Side-chain variants of an antibody Fv directed at human DDX59

The target was a segment of human DDX59, a probable ATP-dependent RNA helicase. The site was formed by helices and adjoining loops, and combined exposed hydrophobic side chains with acidic and basic ones.

Target sequence: NVRQIILWVEDPAKKKKLFEILNDKKLFKPPVLVFVDCKLGADLLSEAVQKITGLKSISIHSEKSQIERKNILKGLLEGDYEVVVSTGVLGRGLDLISVRLVVNFDMPSSMDEYVHQIGRVGRLGQNGTAITFINNNSKRLFWDIAKRVKPTGSILPPQLLNSP

Starting Fv: VH: QVQLQESGPGLVKPSQTLSLTCTVSGYTFTWYYIHWVRQAPGQGLEWMGIIRPSGGNTSYAQKFKDRLTISKDTSKNQVVLTMTNMDPVDTATYYCARMHWDFSTDYFDYWGHGTLVTVSS VL: DIVMTQTPLSLPVTPGEPASISCRASQSVSRFLAWYQQKPGQAPRLLIYDASNRATGIPPRFSGSGYGTDFTLTINNIESEDAAYYFCQQRSDYPMTFGEGTKVEIK

The predicted pose of the binder on its target:
């Protein structure tokens, strides 16, 4: 019950692609959780989302207090924030969160982390979408991604399929 | 033209408080983060902390958390580093910097020229 | 804190030849690795951001590679002006730690 979409996006193009997704009426379904590999990147991207799209956006990562992180996640589910940008290492607070759309802005370093991140979608009987940006930086995982996603019927990028 | 310039005392006595100012120009002050980095004579670079000028959010290296404060004055386009209980081991050149990040259209790092602070009695 | 380990710490070079500097992170920093050049009395100068992208105005003889934990700065066709200290920095997690530096000297 999670639609897994894999998009080939080179690192310099990731920001533009995210804004296209957030403006796409068929893909954008708040609340949205965006995963990045960098705490400064989370801070900067959440500000860019708010400035460029007008969506209520904030970052969450381990430099924020436990109470603040809890309030941010509650605010996401209650509509105070439409987009939350998080690093993948935040972990346990995210186990209790269910969202309509996950965007892996950066592909996780392992398939276990990938599964955990997309698991934020579709809980409690809701359908949801997970979109993951991939490029050659994650080619060690291409086989595992194809094995997991191909049976779902989703179209995989040719650049991923044509890799050994 | 983007410019950052550090200013403050060149000499501080042990146990006193250091205050350094980073003045920026040539870009929208509130859009980018400012980092502080120091370098002891003959040594490598040491990241100290960061501030977001728009909201004033900060993060500090663990080593400095108990005595370092980074603050801002948006009306003057300034970031201020304050560090208490200075010790001779804190003698260093202190830099403020606006470091490149993927979401910037500017692929160039901007550093101040640095200011040497000597901690000695 | 993520520890950044550079090797070698000192690198004598001959003009016209290539040189390589390694930087290893104690945990994955994804692509968020920068390389800097620092000449005596000067602030560091950004060479490479996001592991492999040259900063504006940096000559093509400088290149970076790597992802995750292992990164390399390569300087092809060394010129005398390339004698300097070189540092890597991770930007993935706070604090954004630097490597110890590599001193590149002309033989």
């Amino acid at each position: 019950n999670v639609r897994q979409i894999i998009l080939w996006v080179e690192d310099p193009a990731k920001k533009k692609k995210l804004f296209e997704i957030l403006n796409d009426k068929k893909l954008f379904k708040p609340p949205v959780l965006v995963f990045v590999d960098c705490k400064l990147g989370a801070d900067l991207l959440s500000e860019a989302v708010q400035k460029i799209t007008g969506l209520k956006s904030i970052s969450i990562h381990s430099e924020k207090s436990q109470i603040e992180r809890k309030n941010i996640l509650k605010g996401l589910l209650e509509g105070d924030y439409e987009v939350v940008v998080s690093t993948g290492v935040l972990g346990r607070g995210l186990d209790l969160i269910s969202v309509r759309l996950v965007v892996n802005f950066d592909m996780p370093s392992s398939m276990d982390e990938y599964v955990h991140q997309i698991g934020r979608v579709g809980r409690l009987g809701q359908n949801g979408t997970a979109i993951t940006f991939i490029n050659n930086n994650s080619k060690r995982l291409f086989w595992d991604i194809a094995k997991r996603v191909k049976p779902t019927g989703s179209i995989l990028p040719p650049q991923l399929l044509n890799s050994p | 033209q983007v410019q950052l310039q550090e200013s403050g005392p060149g000499l501080v006595k042990p146990s006193q408080t250091l205050s350094l100012t980073c003045t920026v120009s040539g870009y929208t002050f509130t859009w980018y983060y400012i980092h502080w980095v120091r370098q002891a004579p003959g040594q490598g670079l040491e990241w100290m902390g960061i501030i977001r000028p728009s909201g004033g959010n900060t993060s500090y290296a663990q080593k400095f958390k108990d005595r370092l404060t980074i603050s801002k004055d948006t009306s003057k386009n300034q970031v201020v580093l304050t560090m208490t209980n200075m010790d001779p081991v804190d003698t260093a050149t202190y830099y403020c910097a606006r470091m490149h990040w993927d979401f910037s259209t500017d692929y160039f790092d901007y550093w101040g020229h640095g200011t040497l602070v000597t901690v000695s009695s | 804190d993520i520890v950044m380990t550079q090797t070698p710490l000192s690198l004598p070079v001959t003009p016209g030849e290539p040189a390589s500097i390694s930087c290893r992170a104690s945990q994955s920093v994804s692509r968020f690795l920068a390389w800097y050049q620092q000449k005596p009395g000067q602030a560091p100068r950004l060479l490479i951001y996001d592991a492999s992208n040259r900063a504006t105005g940096i000559p093509p003889r400088f290149s970076g590679s790597g992802y995750g934990t292992d990164f390399t700065l390569t300087i092809n066709n060394i010129e005398s002006e390339d004698a300097a200290y070189y540092f890597c920095q991770q930007r993935s997690d706070y604090p954004m730690t630097f490597g110890e530096g590599t001193k590149v000297e002309i033989k």

All structures and changes in binding described here were predicted by computation, and none was measured. Binder residues carry the prefix H: (heavy chain) or L: (light chain), and residues without a prefix belong to the target. Numbering runs sequentially along each chain and follows no antibody scheme. Each variant was built on the running best, initially the starting Fv, and compared with it.

(1) In CDR-L3, the swap was L:tyrosine 94 to arginine. The tyrosine had rested against Lys39, Leu40 and Glu63 and formed a hydrogen bond with Asp43. The variant scored far below the starting Fv and was dropped. It could not be placed reliably on the target, possibly because it brought a positive charge next to Lys39 and gave Leu40 a poorer hydrophobic partner.

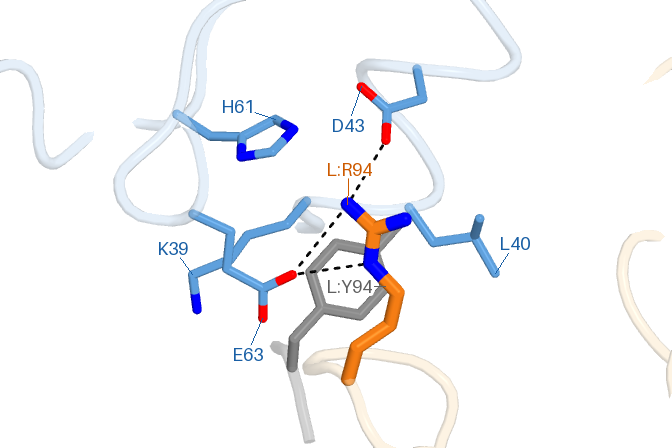
L:tyrosine 94 (gray) to arginine (orange), with target residues Lys39, Leu40, Asp43, His61 and Glu63 in blue. Here and below, any dashes link polar atoms that lie close in one sampled model; the text goes by what most predictions agree on, which may be fewer bonds.

(2) The swap of L:methionine 96 to isoleucine altered a CDR-L3 residue that touched Leu40. It was predicted to be neutral and was not kept. Isoleucine preserved that contact, suggesting that an aliphatic side chain of similar volume could stand in for methionine. Elsewhere, H:Ser54 replaced H:Tyr33 as a hydrogen-bond partner of Glu47.

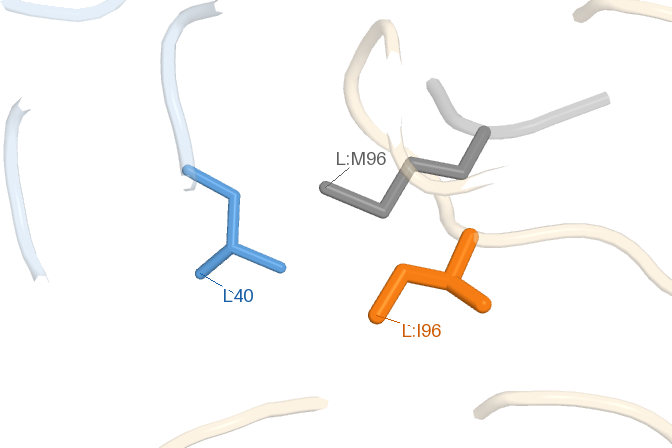
L:methionine 96 to isoleucine, beside Leu40.

(3) The same contact with Leu40 was varied by changing L:methionine 96 to valine. Predicted affinity decreased sharply, and methionine stayed. No dependable model of the complex emerged. Valine is shorter than methionine or isoleucine and may have left a gap against Leu40.

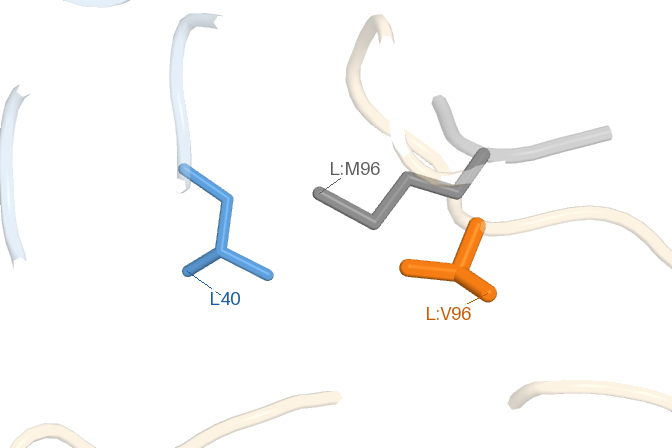
L:methionine 96 to valine, beside Leu40.

(4) This variant changed L:methionine 96 to leucine, again opposite Leu40. It ranked better and became the running best. Leucine still met Leu40, and new contacts appeared between H:Tyr33 and Glu47, H:Trp101 and Ala48, and H:Asp106 and Leu44. Since isoleucine has the same volume and brought no gain, shape was the likely cause: leucine branches farther from the backbone and may have let both chains seat more closely.

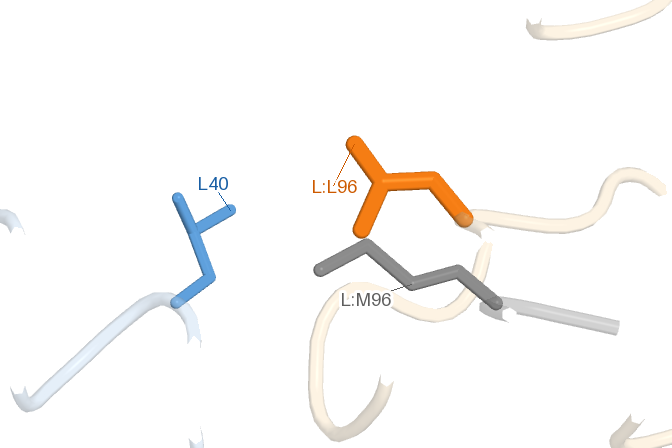
L:methionine 96 to leucine, beside Leu40.

(5) In CDR-L1, the swap was L:arginine 31 to aspartate. The arginine had formed salt bridges with the target's Asp11 and Asp106, while lying near the like charge of Lys14. The change was predicted to be strongly deleterious and was discarded. The binding geometry became uncertain, plausibly because attraction to two carboxylates had turned into repulsion.

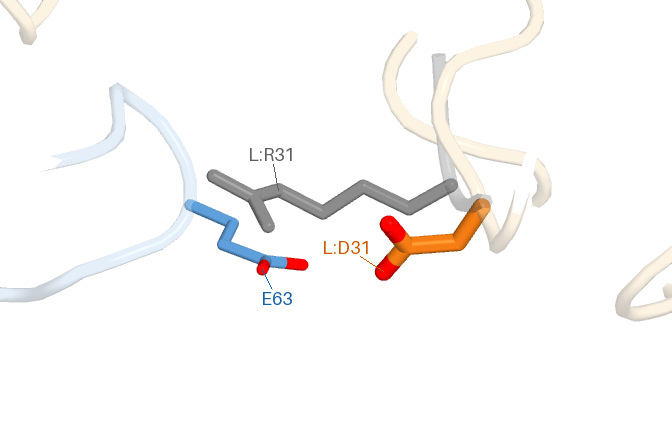
L:arginine 31 to aspartate, with Glu63 drawn and the previous binder superimposed on the new pose.

(6) Two CDR-H1 swaps were made together, H:tryptophan 31 to aspartate and H:tyrosine 33 to tryptophan. H:Trp31 had leaned on Lys51, and H:Tyr33 on Asp43, Leu44 and Glu47. The modelled interface improved, and both were carried forward. H:Trp33 kept the tyrosine's partners and added a hydrogen bond to Glu47, whereas H:Asp31 made no persistent contact. H:Ser59 lost its hydrogen bond to Glu63. The larger ring may have covered the helix better, but neither swap was tested alone.

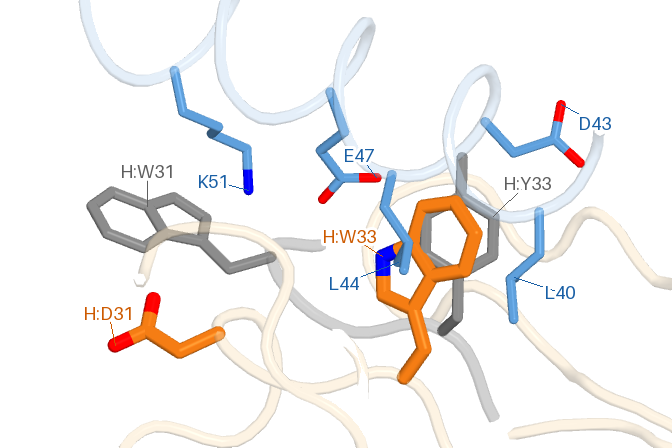
H:tyrosine 33 to tryptophan and H:tryptophan 31 to aspartate, with Leu40, Asp43, Leu44, Glu47 and Lys51.

(7) The swap of L:aspartate 93 to tyrosine replaced a CDR-L3 residue that formed a salt bridge with Lys39 and sat near the like-charged Glu63. The variant ranked far worse and was set aside. Its contacts could not be assigned with confidence, but loss of the charge pair and the bulk of the ring were both plausible causes.

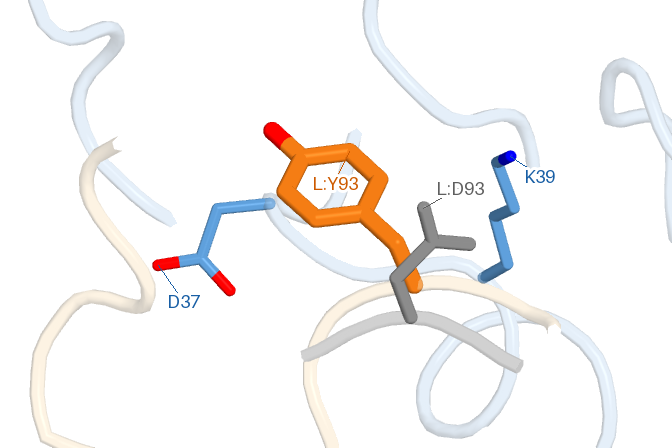
L:aspartate 93 to tyrosine, with Asp37 and Lys39.

(8) In CDR-H3, the swap was H:aspartate 106 to glutamine. The aspartate had made a salt bridge with Lys15 and touched Leu44. This variant scored level with the running best, which was retained. Glutamine kept the Leu44 contact without the salt bridge, while Lys51 gained a salt bridge to H:Asp31 and a hydrogen bond to the backbone of H:Thr30. These gains may have offset the loss.

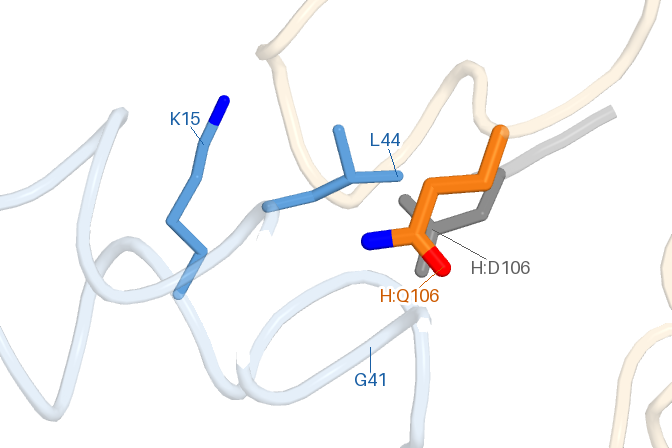
H:aspartate 106 to glutamine, with Lys15, Gly41 and Leu44.

(9) This variant combined H:aspartate 31 to tryptophan with L:arginine 91 to glutamine. The aspartate had no stable target partner, and the arginine, in CDR-L3, lay against Leu40. Predicted affinity decreased greatly, so neither swap was kept. No well-defined complex was obtained. Tryptophan had been accommodated at H:31 earlier, which cast suspicion on the loss of L:Arg91, although the two effects were not separated.

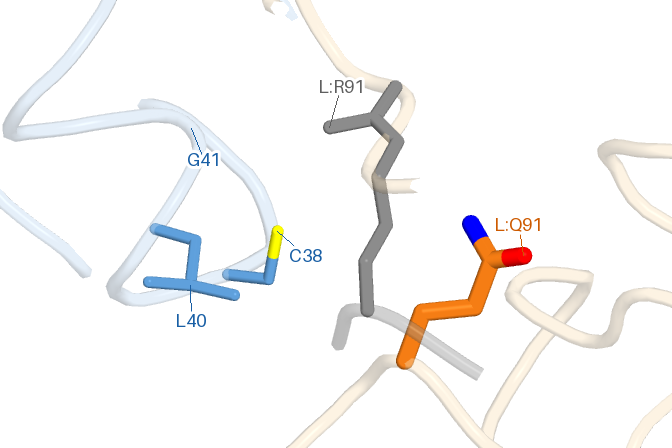
L:arginine 91 to glutamine, with Cys38, Leu40 and Gly41.

(10) The swap of H:aspartate 106 to leucine again changed the residue that paired with Lys15 and touched Leu44. It scored below the running best and was not adopted. Like glutamine, leucine kept the Leu44 contact, lost the salt bridge and was accompanied by new bonds to Lys51. The difference between the two suggested that a polar group was preferred beside the charge of Lys15.

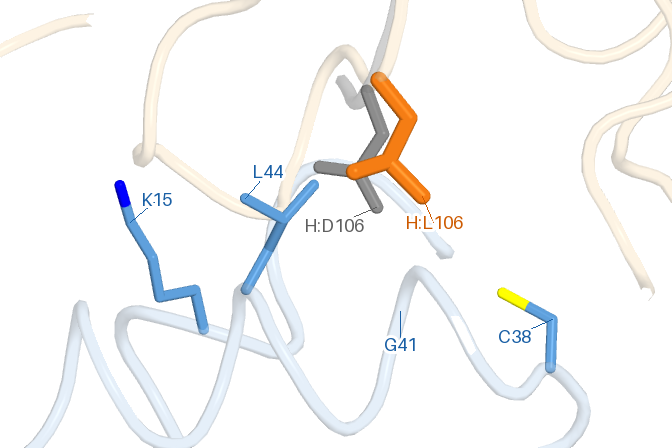
H:aspartate 106 to leucine, with Lys15, Cys38, Gly41 and Leu44.

(11) At the CDR-L3 contact with Leu40, the swap was L:leucine 96 to phenylalanine. The modelled interface deteriorated severely, and leucine remained. The Fv had no reliable placement, perhaps because the rigid ring was too large for a space that accepted methionine, isoleucine and leucine.

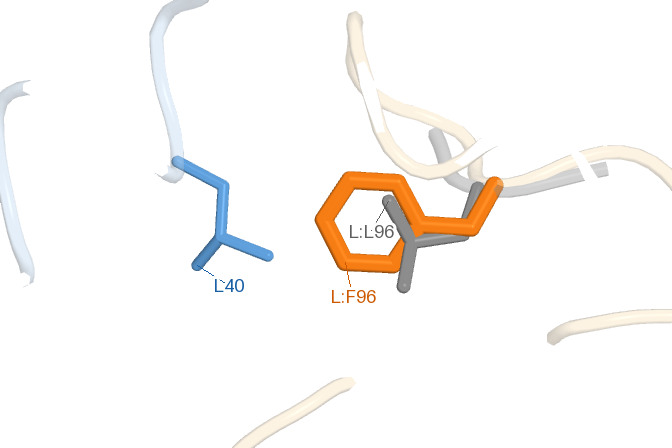
L:leucine 96 to phenylalanine, beside Leu40.

(12) Changing H:aspartate 106 to glutamate lengthened the side chain that met Lys15 and Leu44. The swap was predicted to be beneficial and entered the running best. Both the salt bridge and the Leu44 contact persisted, so the contacts alone did not explain the gain. The extra methylene may have allowed the same charge pair with less strain.

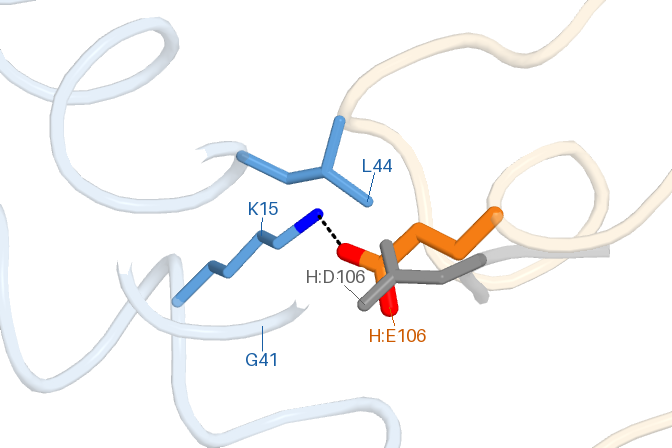
H:aspartate 106 to glutamate, with Lys15, Gly41 and Leu44.

(13) In CDR-H3, the swap was H:tryptophan 101 to glycine. The tryptophan had spread across Leu44, Glu47, Ala48, Lys51 and Ile52, with its backbone hydrogen-bonded to Lys15. The variant scored far below the running best and was rejected. Its position on the target was uncertain. Removing the indole probably uncovered a broad stretch of helix, and glycine may also have loosened the loop.

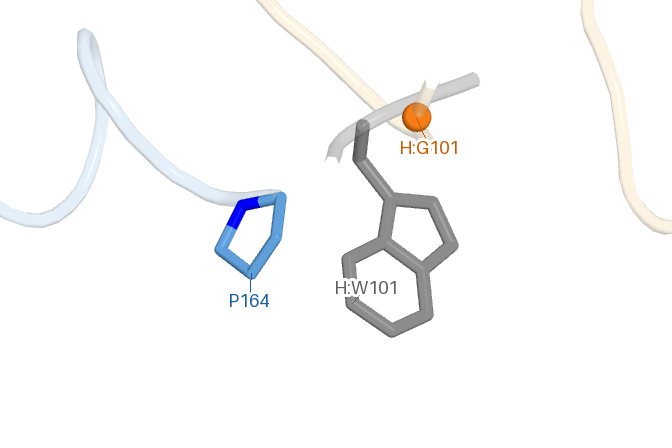
H:tryptophan 101 to glycine, with Pro164 drawn and the previous binder superimposed on the new pose.

(14) Two CDR-H3 swaps were paired, H:methionine 99 to leucine and H:threonine 105 to glycine. The methionine had touched Leu40 and Leu44, while the threonine had no lasting contact. Predicted affinity increased, and both joined the running best. H:Leu99 met the same leucines, and the backbone of H:Gly105 formed a hydrogen bond with Lys15, which lost its bond to the H:Trp101 backbone. H:Trp33 also gained contact with Leu40. A snugger aliphatic fit or a more accommodating backbone could have contributed, and the credit could not be divided.

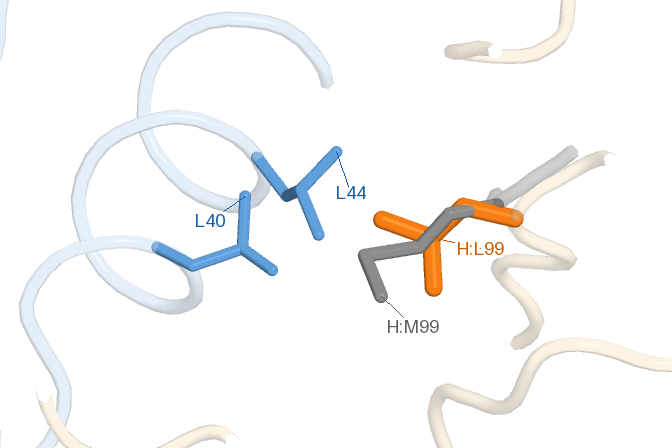
H:methionine 99 to leucine, with Leu40 and Leu44.

(15) This variant joined H:serine 104 to isoleucine with L:tyrosine 94 to methionine. The CDR-H3 serine had only grazed Pro12, whereas the tyrosine engaged Lys39, Leu40, Asp43 and Glu63. The ranking was essentially unchanged, and the running best stood. H:Ile104 settled against Pro12 and H:Ile50 reached Leu40, but L:Met94 kept only the Leu40 contact, and hydrogen bonds to Lys39, Asp43 and Glu47 disappeared. Added hydrophobic contact may have balanced the polar losses, so neither swap was shown to be neutral alone.

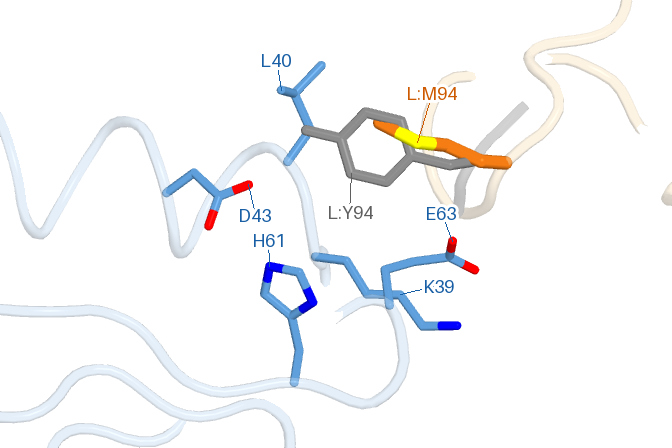
L:tyrosine 94 to methionine, with Lys39, Leu40, Asp43, His61 and Glu63.

(16) The swap of L:arginine 31 to lysine changed the residue that bridged the target's Asp11 and Asp106. The variant ranked slightly worse, and arginine was retained. Lysine paired with Asp11 only. Elsewhere, H:Trp101 lost Ile52 and H:Gly105 lost its bond to Lys15, while contacts with Pro12 and His61 were gained. A positive charge apparently did most of the work, with the broader guanidinium group better able to span both carboxylates.

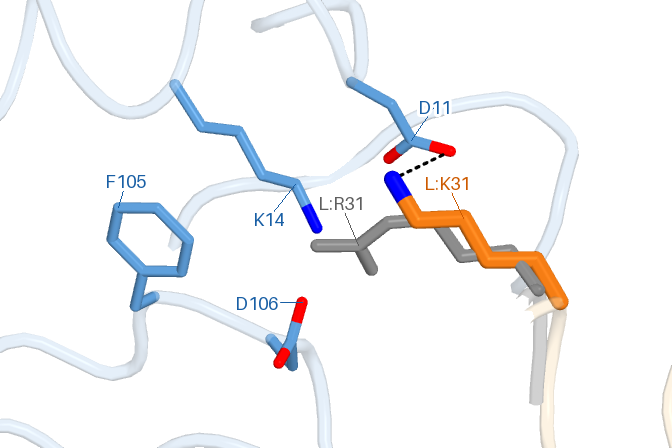
L:arginine 31 to lysine, with the target's Asp11, Lys14, Phe105 and Asp106.

(17) The swaps H:aspartate 102 to glutamine and L:aspartate 93 to glutamate were made together. The backbone of H:Asp102, in CDR-H3, had hydrogen-bonded to Lys15, and L:Asp93 had paired with Lys39. The combination was predicted to be deleterious and was not kept. Both interactions survived, and the light chain gained contacts with Asp37 and His61, but H:Trp101 lost Ile52 and H:Gly105 lost its bond to Lys15. A small shift of CDR-H3 was possible, although the contacts did not clearly explain the result or implicate either swap.

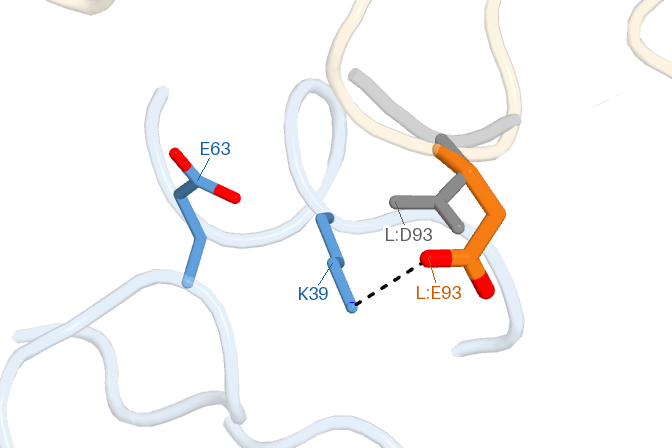
L:aspartate 93 to glutamate, with Lys39 and Glu63.

The best design overall was variant 14, which ranked far better than the starting Fv. It carried L:Leu96, H:Asp31, H:Trp33, H:Leu99, H:Gly105 and H:Glu106. Its interface was predicted with confidence, and in the final model H:Asp31 formed a salt bridge with Lys51.

Final Fv: VH: QVQLQESGPGLVKPSQTLSLTCTVSGYTFTDYWIHWVRQAPGQGLEWMGIIRPSGGNTSYAQKFKDRLTISKDTSKNQVVLTMTNMDPVDTATYYCARLHWDFSGEYFDYWGHGTLVTVSS VL: DIVMTQTPLSLPVTPGEPASISCRASQSVSRFLAWYQQKPGQAPRLLIYDASNRATGIPPRFSGSGYGTDFTLTINNIESEDAAYYFCQQRSDYPLTFGEGTKVEIK

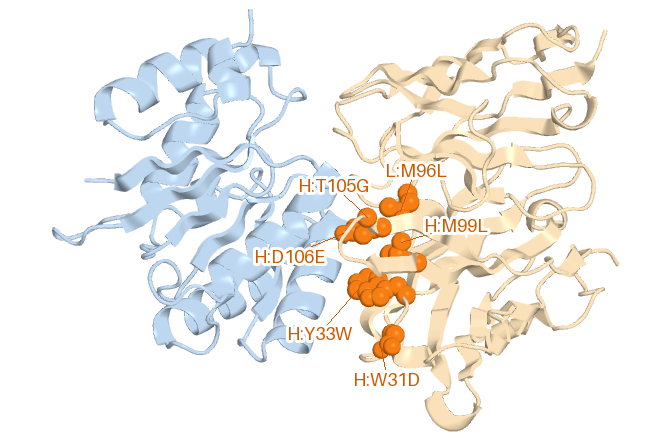
The whole final complex, with the target in pale blue, the binder in pale orange and side chains that differ from the start as orange spheres.

Taken together, the predictions favored a binder that covered Leu40, Leu44, Ala48 and Ile52 with well-fitted hydrophobic side chains. Tryptophan at H:101 spanned much of this surface, and leucine was the best residue tried at L:96, opposite Leu40. Tryptophan at H:33, leucine at H:99 and glycine at H:105 were also favored, although each arrived as part of a pair. Tyrosine at L:94 combined hydrophobic contact with a hydrogen bond to Asp43, and methionine was tolerated there alongside a second swap.

Around this core, the predictions favored complementary charges of suitable reach: arginine at L:31 for the target's Asp11 and Asp106, aspartate at L:93 for Lys39, and glutamate at H:106 for Lys15, where glutamine only matched aspartate. They disfavored an acid at L:31, arginine at L:94, tyrosine at L:93, leucine at H:106 and, less certainly, replacement of L:Arg91. Within the core, they weighed heavily against removing the ring at H:101 and against a side chain as small as valine or as bulky as phenylalanine at L:96.